# Tuning a nanobody against a DUF1292 protein

The target was a DUF1292 domain-containing protein from Eubacteriales. Its binding site combined hydrophobic side chains on strands, a loop bearing tyrosine and proline, and a helix leading into the C-terminal tail.

Target sequence: MLSKLAKNQYVKLVKEDENKGKEVEYGVVLHEHDNKYDIMSIGFENKNGVFLGYPTEVNNLVQTYTTEDAMFYEVKEDEVRRKMNIWLEKNCGK

Starting nanobody: EVQLVESGGGLVQPGGSLRLSCAASGFEFENHWMSWVRQAPGKGLEWVATIINVPILRYYVDSVKGRFTISRDNAKKSLYLQMNSLRAEDTAVYYCARMKYNRHRGEPSGSYSHRGQGTLVTVSS

This is the structural model for those sequences.
Amino acid sequence: MLSKLAKNQYVKLVKEDENKGKEVEYGVVLHEHDNKYDIMSIGFENKNGVFLGYPTEVNNLVQTYTTEDAMFYEVKEDEVRRKMNIWLEKNCGK
Amino acid sequence: EVQLVESGGGLVQPGGSLRLSCAASGFEFENHWMSWVRQAPGKGLEWVATIINVPILRYYVDSVKGRFTISRDNAKKSLYLQMNSLRAEDTAVYYCARMKYNRHRGEPSGSYSHRGQGTLVTVSS
């Protein structure tokens, strides 16, 4: 679990929501200011742990977090790119 | 009204190059993931490439990596596909597509909300 994030870092975000339960997302850190981070979400895991891409309009792309708003884990860019490619190939040719 | 209009297709020999363009209107182009998809004769749609604007990220199907380049010009509301080293198997109708916005977890995300009428690329001797 990370206590500090850096610009251009890929992260896995784990959030607990009282109504939605455990939420897992993948994002990239765009900006850092003090202990706040602007993170663009690019994918998420469904209830079975399967990665799904998360195309959305810009007003929903970026959210501001502190390290208290979710559990943050490092993830490699190549891992996220592989997950995204698999999802795009399966789902965007239909 | 969302409109996507593709152009730049044509007949080209194997090993040749083409540049496809897509003019977009009726939406905040810069705010959307944009894709190229293609349909070969008698086949289903195949995803080719996707570009995200913030930050700029580009994704390609394995069969076109190193040969095709997706790009965009947000000021001109335009999407491009530079296709080099073309092969007979690249013959298809190519479509410019806006990715579907999906706000619900647990449902399949993906596919596109809109696509143009397409532009035909024929790679033949």

Numbering ran sequentially along each chain, without an antibody scheme. All structures and binding changes were computed predictions, not experimental observations. Each variant was built on the best design so far, called the reference, and compared with it.

## 1. W33T, Y101N and S109L

Combining W33T, Y101N and S109L left predicted binding about the same, and the starting design remained the reference. In CDR1, W33 had lain against target Y54, P55 and M84; threonine kept P55 and hydrogen-bonded to the target T56 backbone. In CDR3, N101 hydrogen-bonded to target E57 and N60, while L109 found no steady partner. New polar contacts may have offset lost packing.

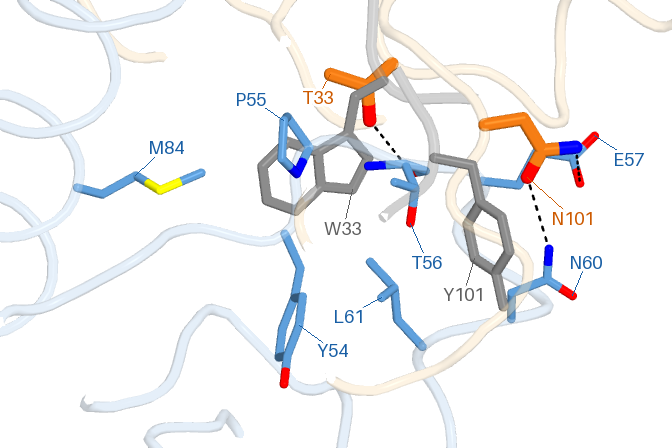
W33T and Y101N near target P55, T56, E57 and N60, with old side chains gray, new ones orange and target residues blue. The close-ups each come from a single predicted structure, whose polar contacts are dashed; the text counts only contacts that most of the models share.

## 2. S109I

Alone, S109I was neutral in silico and was not kept. Serine had made no lasting contact, whereas isoleucine reached target P55 and W87. Extra hydrophobic contact thus brought no evident benefit.

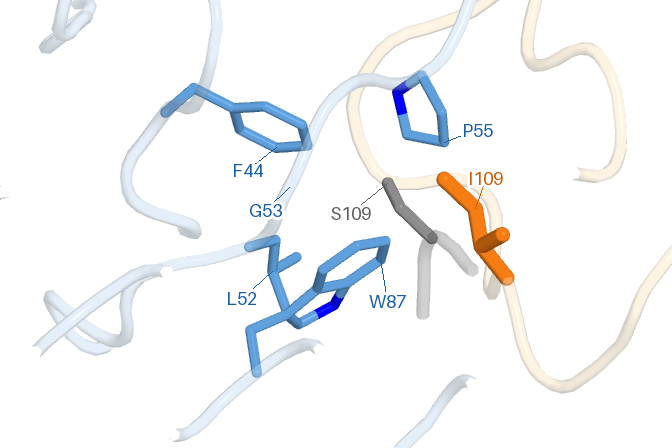
S109I beside target P55 and W87.

## 3. M99Y, S111K and Y112F

The CDR3 variant M99Y, S111K and Y112F outperformed the reference in silico and replaced it. Y99 retained methionine's contacts with target P55 and C92, though not W87. Positions 111 and 112 had only grazed the target; now K111 rested against target K94, and F112 against C92 and G93. Binder G110 gained a backbone hydrogen bond to target G93, while binder N102 lost one to target P55. A closer fit to the tail plausibly helped, but no mutation could be credited separately.

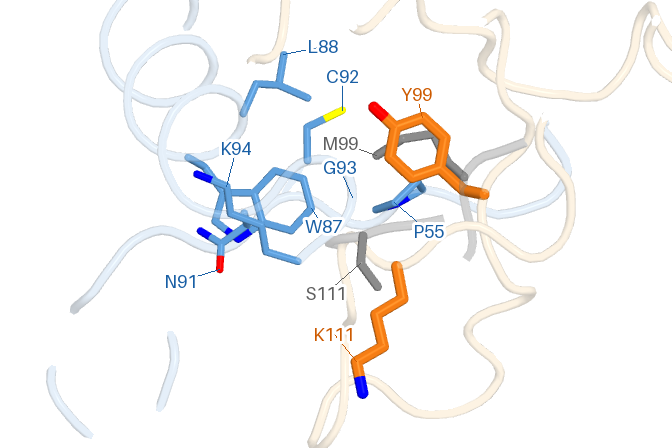
M99Y and S111K with target P55, W87, C92 and K94.

## 4. N102E and G110Y

Predicted binding was weaker with N102E and G110Y, and both were dropped. E102 lost asparagine's marginal contact with target T56. Y110 met target P55 and W87 but gave up the backbone bond to target G93, which may have depended on glycine's flexibility.

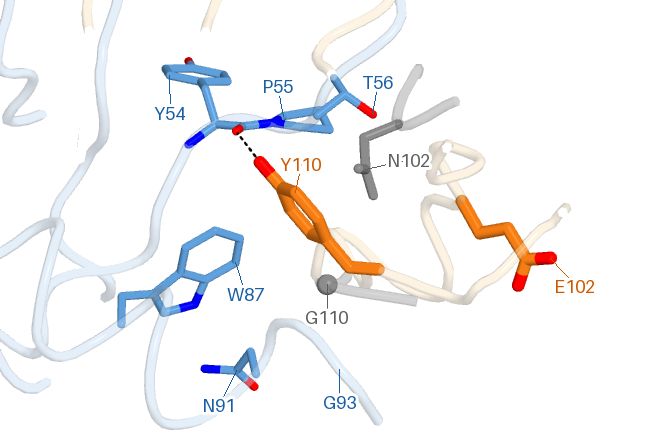
G110Y and N102E near target P55, T56, W87 and G93.

## 5. R103P and R105P

The predicted effect of R103P with R105P was negative, so the reference stood. Position 103 had no steady partner before or after. R105 had formed a salt bridge with target E25 and leaned on Y54, despite lying near the like-charged K15; proline touched target F44 instead. Losing the salt bridge or stiffening CDR3 could have been responsible.

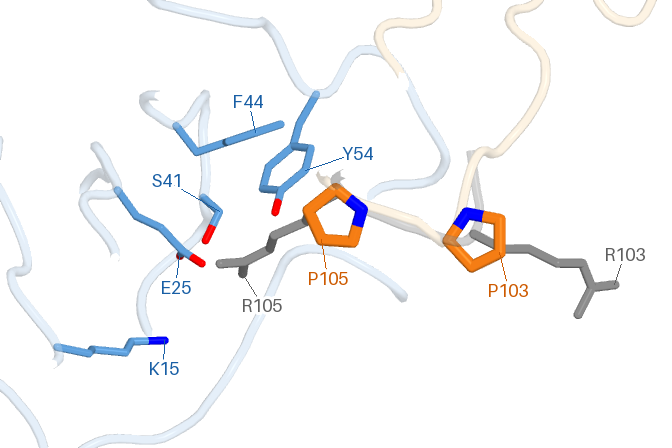
R105P and R103P with target K15, E25, F44 and Y54.

## 6. I52F and R105F

A variant carrying I52F and R105F underperformed in silico and was set aside. In CDR2, F52 contacted target M40 as isoleucine had. F105 lost arginine's contacts with target E25 and Y54 and replaced neither, again suggesting that a positive charge suited this position.

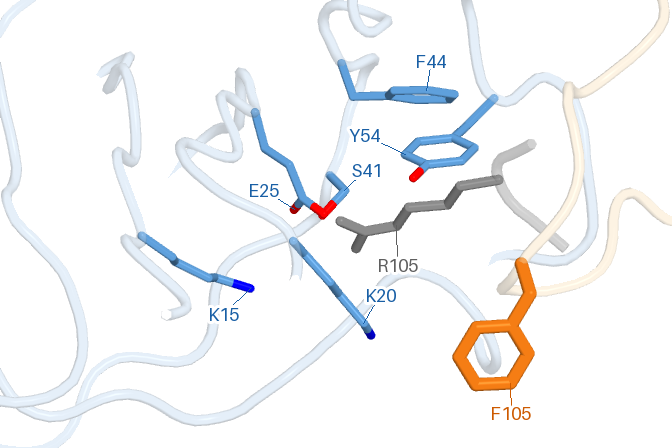
R105F near target E25, F44 and Y54.

## 7. R103F

R103F gave weaker predicted binding and was not retained. Arginine had lacked a steady contact, and phenylalanine reached target N60. However, binder G110 lost its backbone bond to target G93, which now touched binder L45. The cost may therefore have arisen away from the mutation.

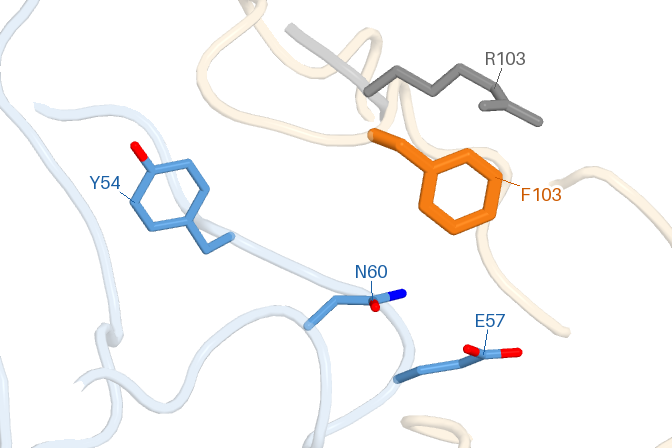
R103F with target Y54, E57 and N60.

## 8. Y59I and F112S

Together, Y59I and F112S had a strongly negative predicted effect and were discarded. In CDR2, I59 kept tyrosine's contacts with target M84 and L88 but exchanged R81 for N85. S112 let go of target C92 and G93. The nanobody shifted, and its N31 lost a backbone bond to target V58. One or both aromatic rings probably helped seat the binder.

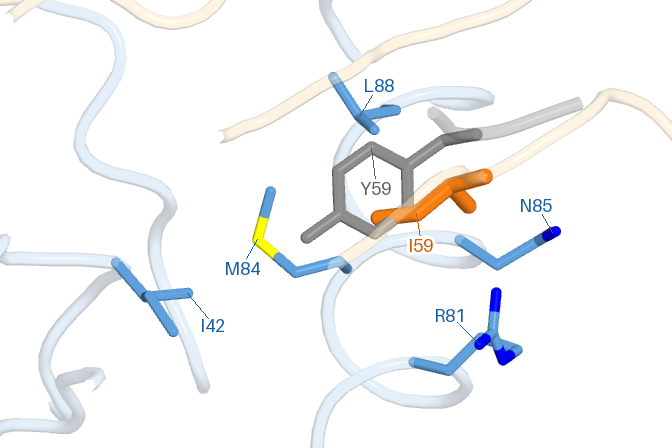
Y59I against target R81, M84, N85 and L88.

## 9. Y101H and G110R

With Y101H and G110R, predicted binding was much weaker, leaving the reference unchanged. Y101 had covered target T56 and E57 and hydrogen-bonded to N60; histidine only brushed target P55 and T56. R110 touched target N91 but, like tyrosine earlier, forfeited the backbone bond to G93. Either loss could have mattered.

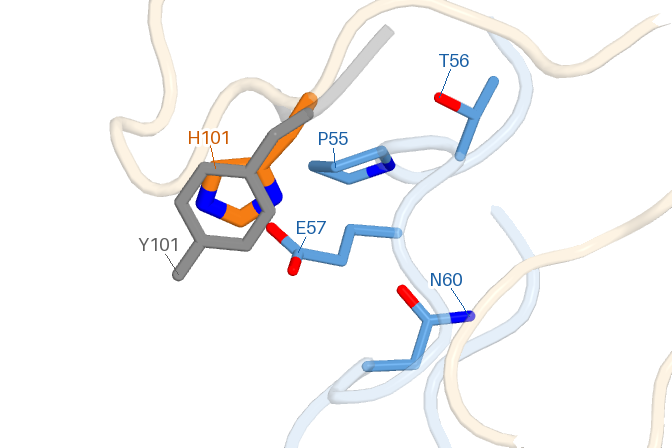
Y101H near target P55, T56, E57 and N60.

## 10. P55V and K100R

The binder mutations P55V and K100R made predicted binding stronger, and both entered the reference. In CDR2, proline had contacted target V28, L30 and M40, whereas valine kept only L30. R100, like lysine, scarcely reached target P55. The benefit may have been indirect: binder L57 settled against target M40 and I42, and binder N102 regained its backbone bond to target P55.

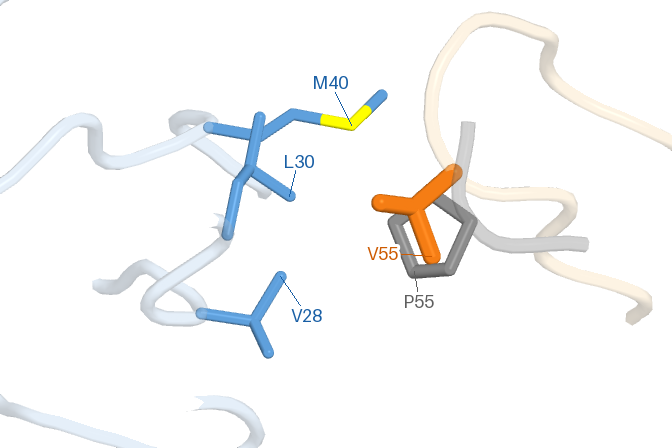
Binder P55V beside target V28, L30 and M40.

## 11. S35D

The S35D variant underperformed by a wide margin in silico and was rejected. This CDR1 serine had just reached target C92, while aspartate made no steady contact. Binder N102 also lost hydrogen bonds to target Y54 and P55. A charge may have been hard to accommodate here, disturbing CDR3.

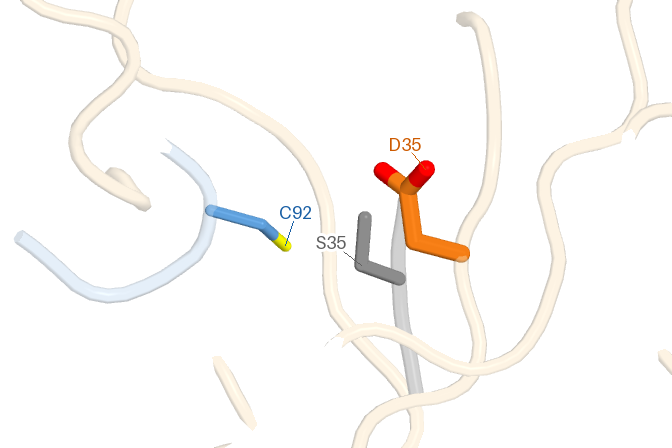
S35D near target C92.

## 12. T50Q and N53I

Pairing T50Q with N53I in CDR2 gave far weaker predicted binding, and neither was kept. Q50 still touched target L88, and I53 turned faint contacts with target M40 and V58 into packing. Yet binder N102 lost backbone bonds to target Y54 and P55, and binder D62 approached the like-charged target E89. These changes apparently outweighed the added packing.

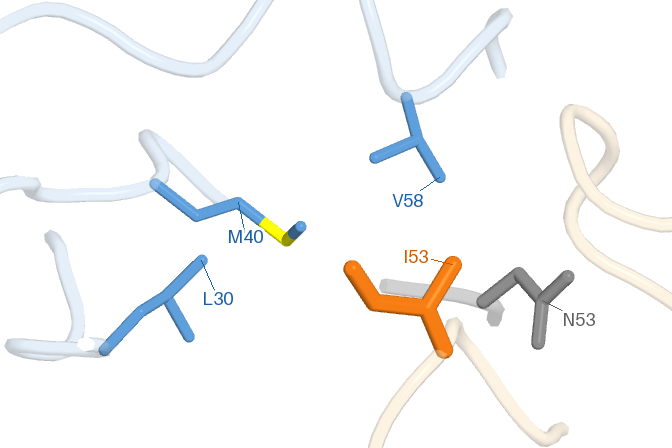
N53I with target L30, M40 and V58.

## 13. W33Y

The predicted effect of W33Y was strongly negative, so tryptophan stayed. Its double ring had spanned target Y54, P55, L61 and M84. Tyrosine added contact with target V58 and a hydrogen bond to the Y54 backbone, but no longer reached M84. Binder Y101 and N102 also lost packing against target E57 and Y54, respectively. Since threonine had been tolerated in variant 1, albeit among other mutations, disruption of neighboring contacts seemed a likelier cause than size alone.

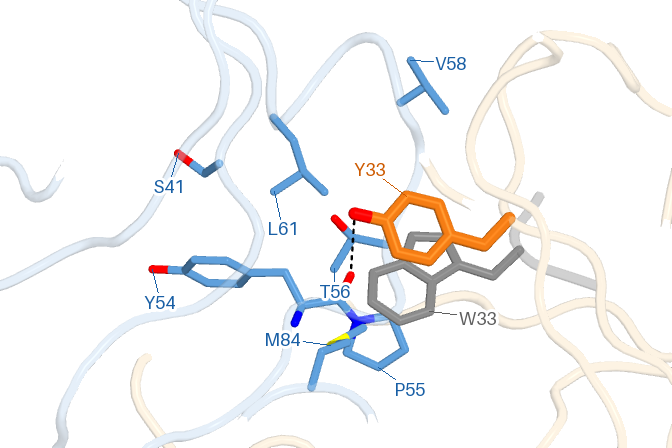
W33Y among target Y54, P55, V58, L61 and M84.

## 14. S109P

S109P left predicted binding much weaker and was abandoned. Serine had skimmed target P55 and W87; proline lay against W87 and N91, but binder N102 lost backbone bonds to target Y54 and P55. Leucine and isoleucine had been tolerated here in the starting design, which pointed to proline's backbone constraint as a possible cause.

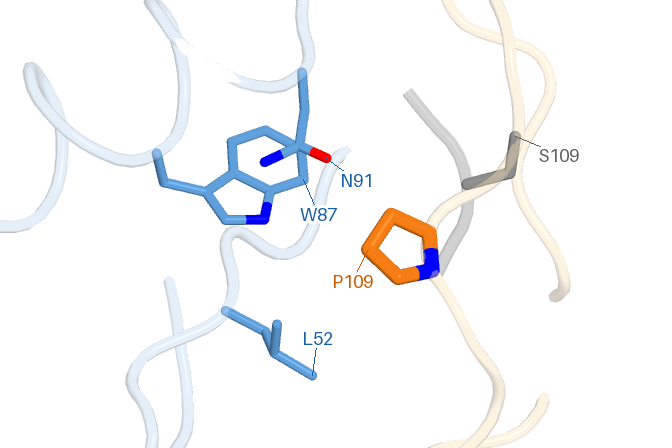
S109P beside target L52, W87 and N91.

## 15. W33I, P108V and K111H

The combination of W33I, P108V and K111H greatly underperformed in silico and was not carried forward. I33 exchanged tryptophan's broad contacts for target T56 alone. V108 held target F44 and L52 but lost G53 and Y54, and H111 released target K94. Binder N102 again lost its backbone bonds to the target loop. The penalty could not be assigned to one mutation.

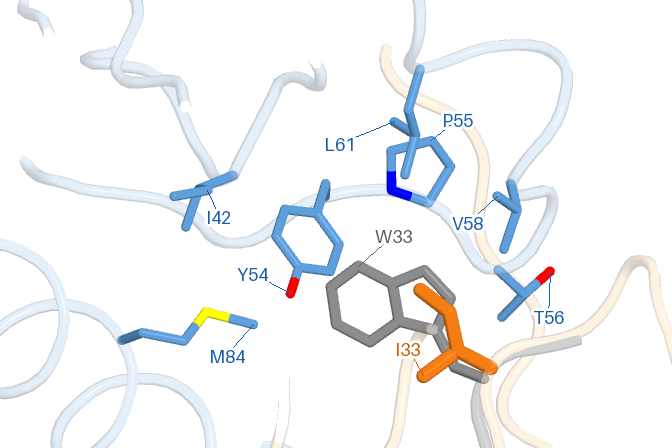
W33I with target Y54, P55, T56, L61 and M84.

## 16. Y101F

Y101F had a positive predicted effect and joined the reference. Removing the hydroxyl ended the hydrogen bond to target N60, but the ring stayed against target T56 and E57. Binder N53 gained packing with target M40, and binder H104 a backbone bond to target Y54. The hydroxyl appeared dispensable, and its removal may have let the loops settle more favorably.

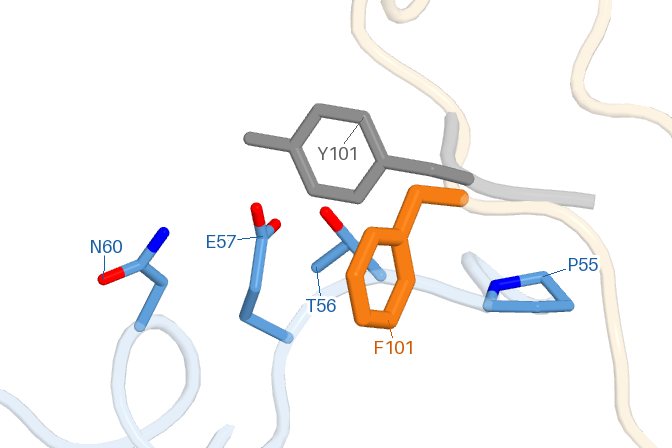
Y101F near target T56, E57 and N60.

## The resulting design and the target's preferences

Variant 16 was the best overall and far outperformed the starting nanobody in silico. It carried P55V, M99Y, K100R, Y101F, S111K and Y112F.

Final sequence: EVQLVESGGGLVQPGGSLRLSCAASGFEFENHWMSWVRQAPGKGLEWVATIINVVILRYYVDSVKGRFTISRDNAKKSLYLQMNSLRAEDTAVYYCARYRFNRHRGEPSGKFSHRGQGTLVTVSS

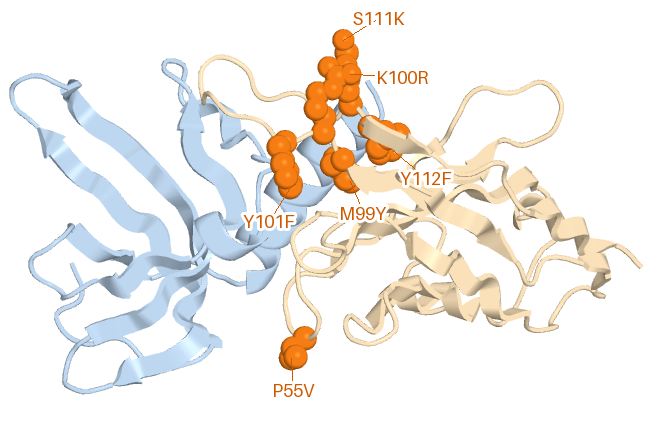
The final complex, with the target pale blue, the binder pale orange and side chains that differ from the start as orange spheres.

The predictions favored aromatic binder residues W33, Y99 and F101 along the target loop from Y54 to E57, supported by backbone hydrogen bonds from binder N102. Binder W47, T50 and Y59 covered the target helix around L88, while hydrophobic I56 and L57 met the target's strands. A positive side chain at binder position 105 complemented target E25, and the tail was best served by glycine at binder position 110, lysine at 111 and phenylalanine at 112.

The predictions disfavored tyrosine at binder position 33, aspartate at 35, phenylalanine at 103 and proline at 109, as well as the combinations that removed R105 or G110. Above all, they argued against adding local packing at the expense of CDR3's existing hold on the target's loop and tail.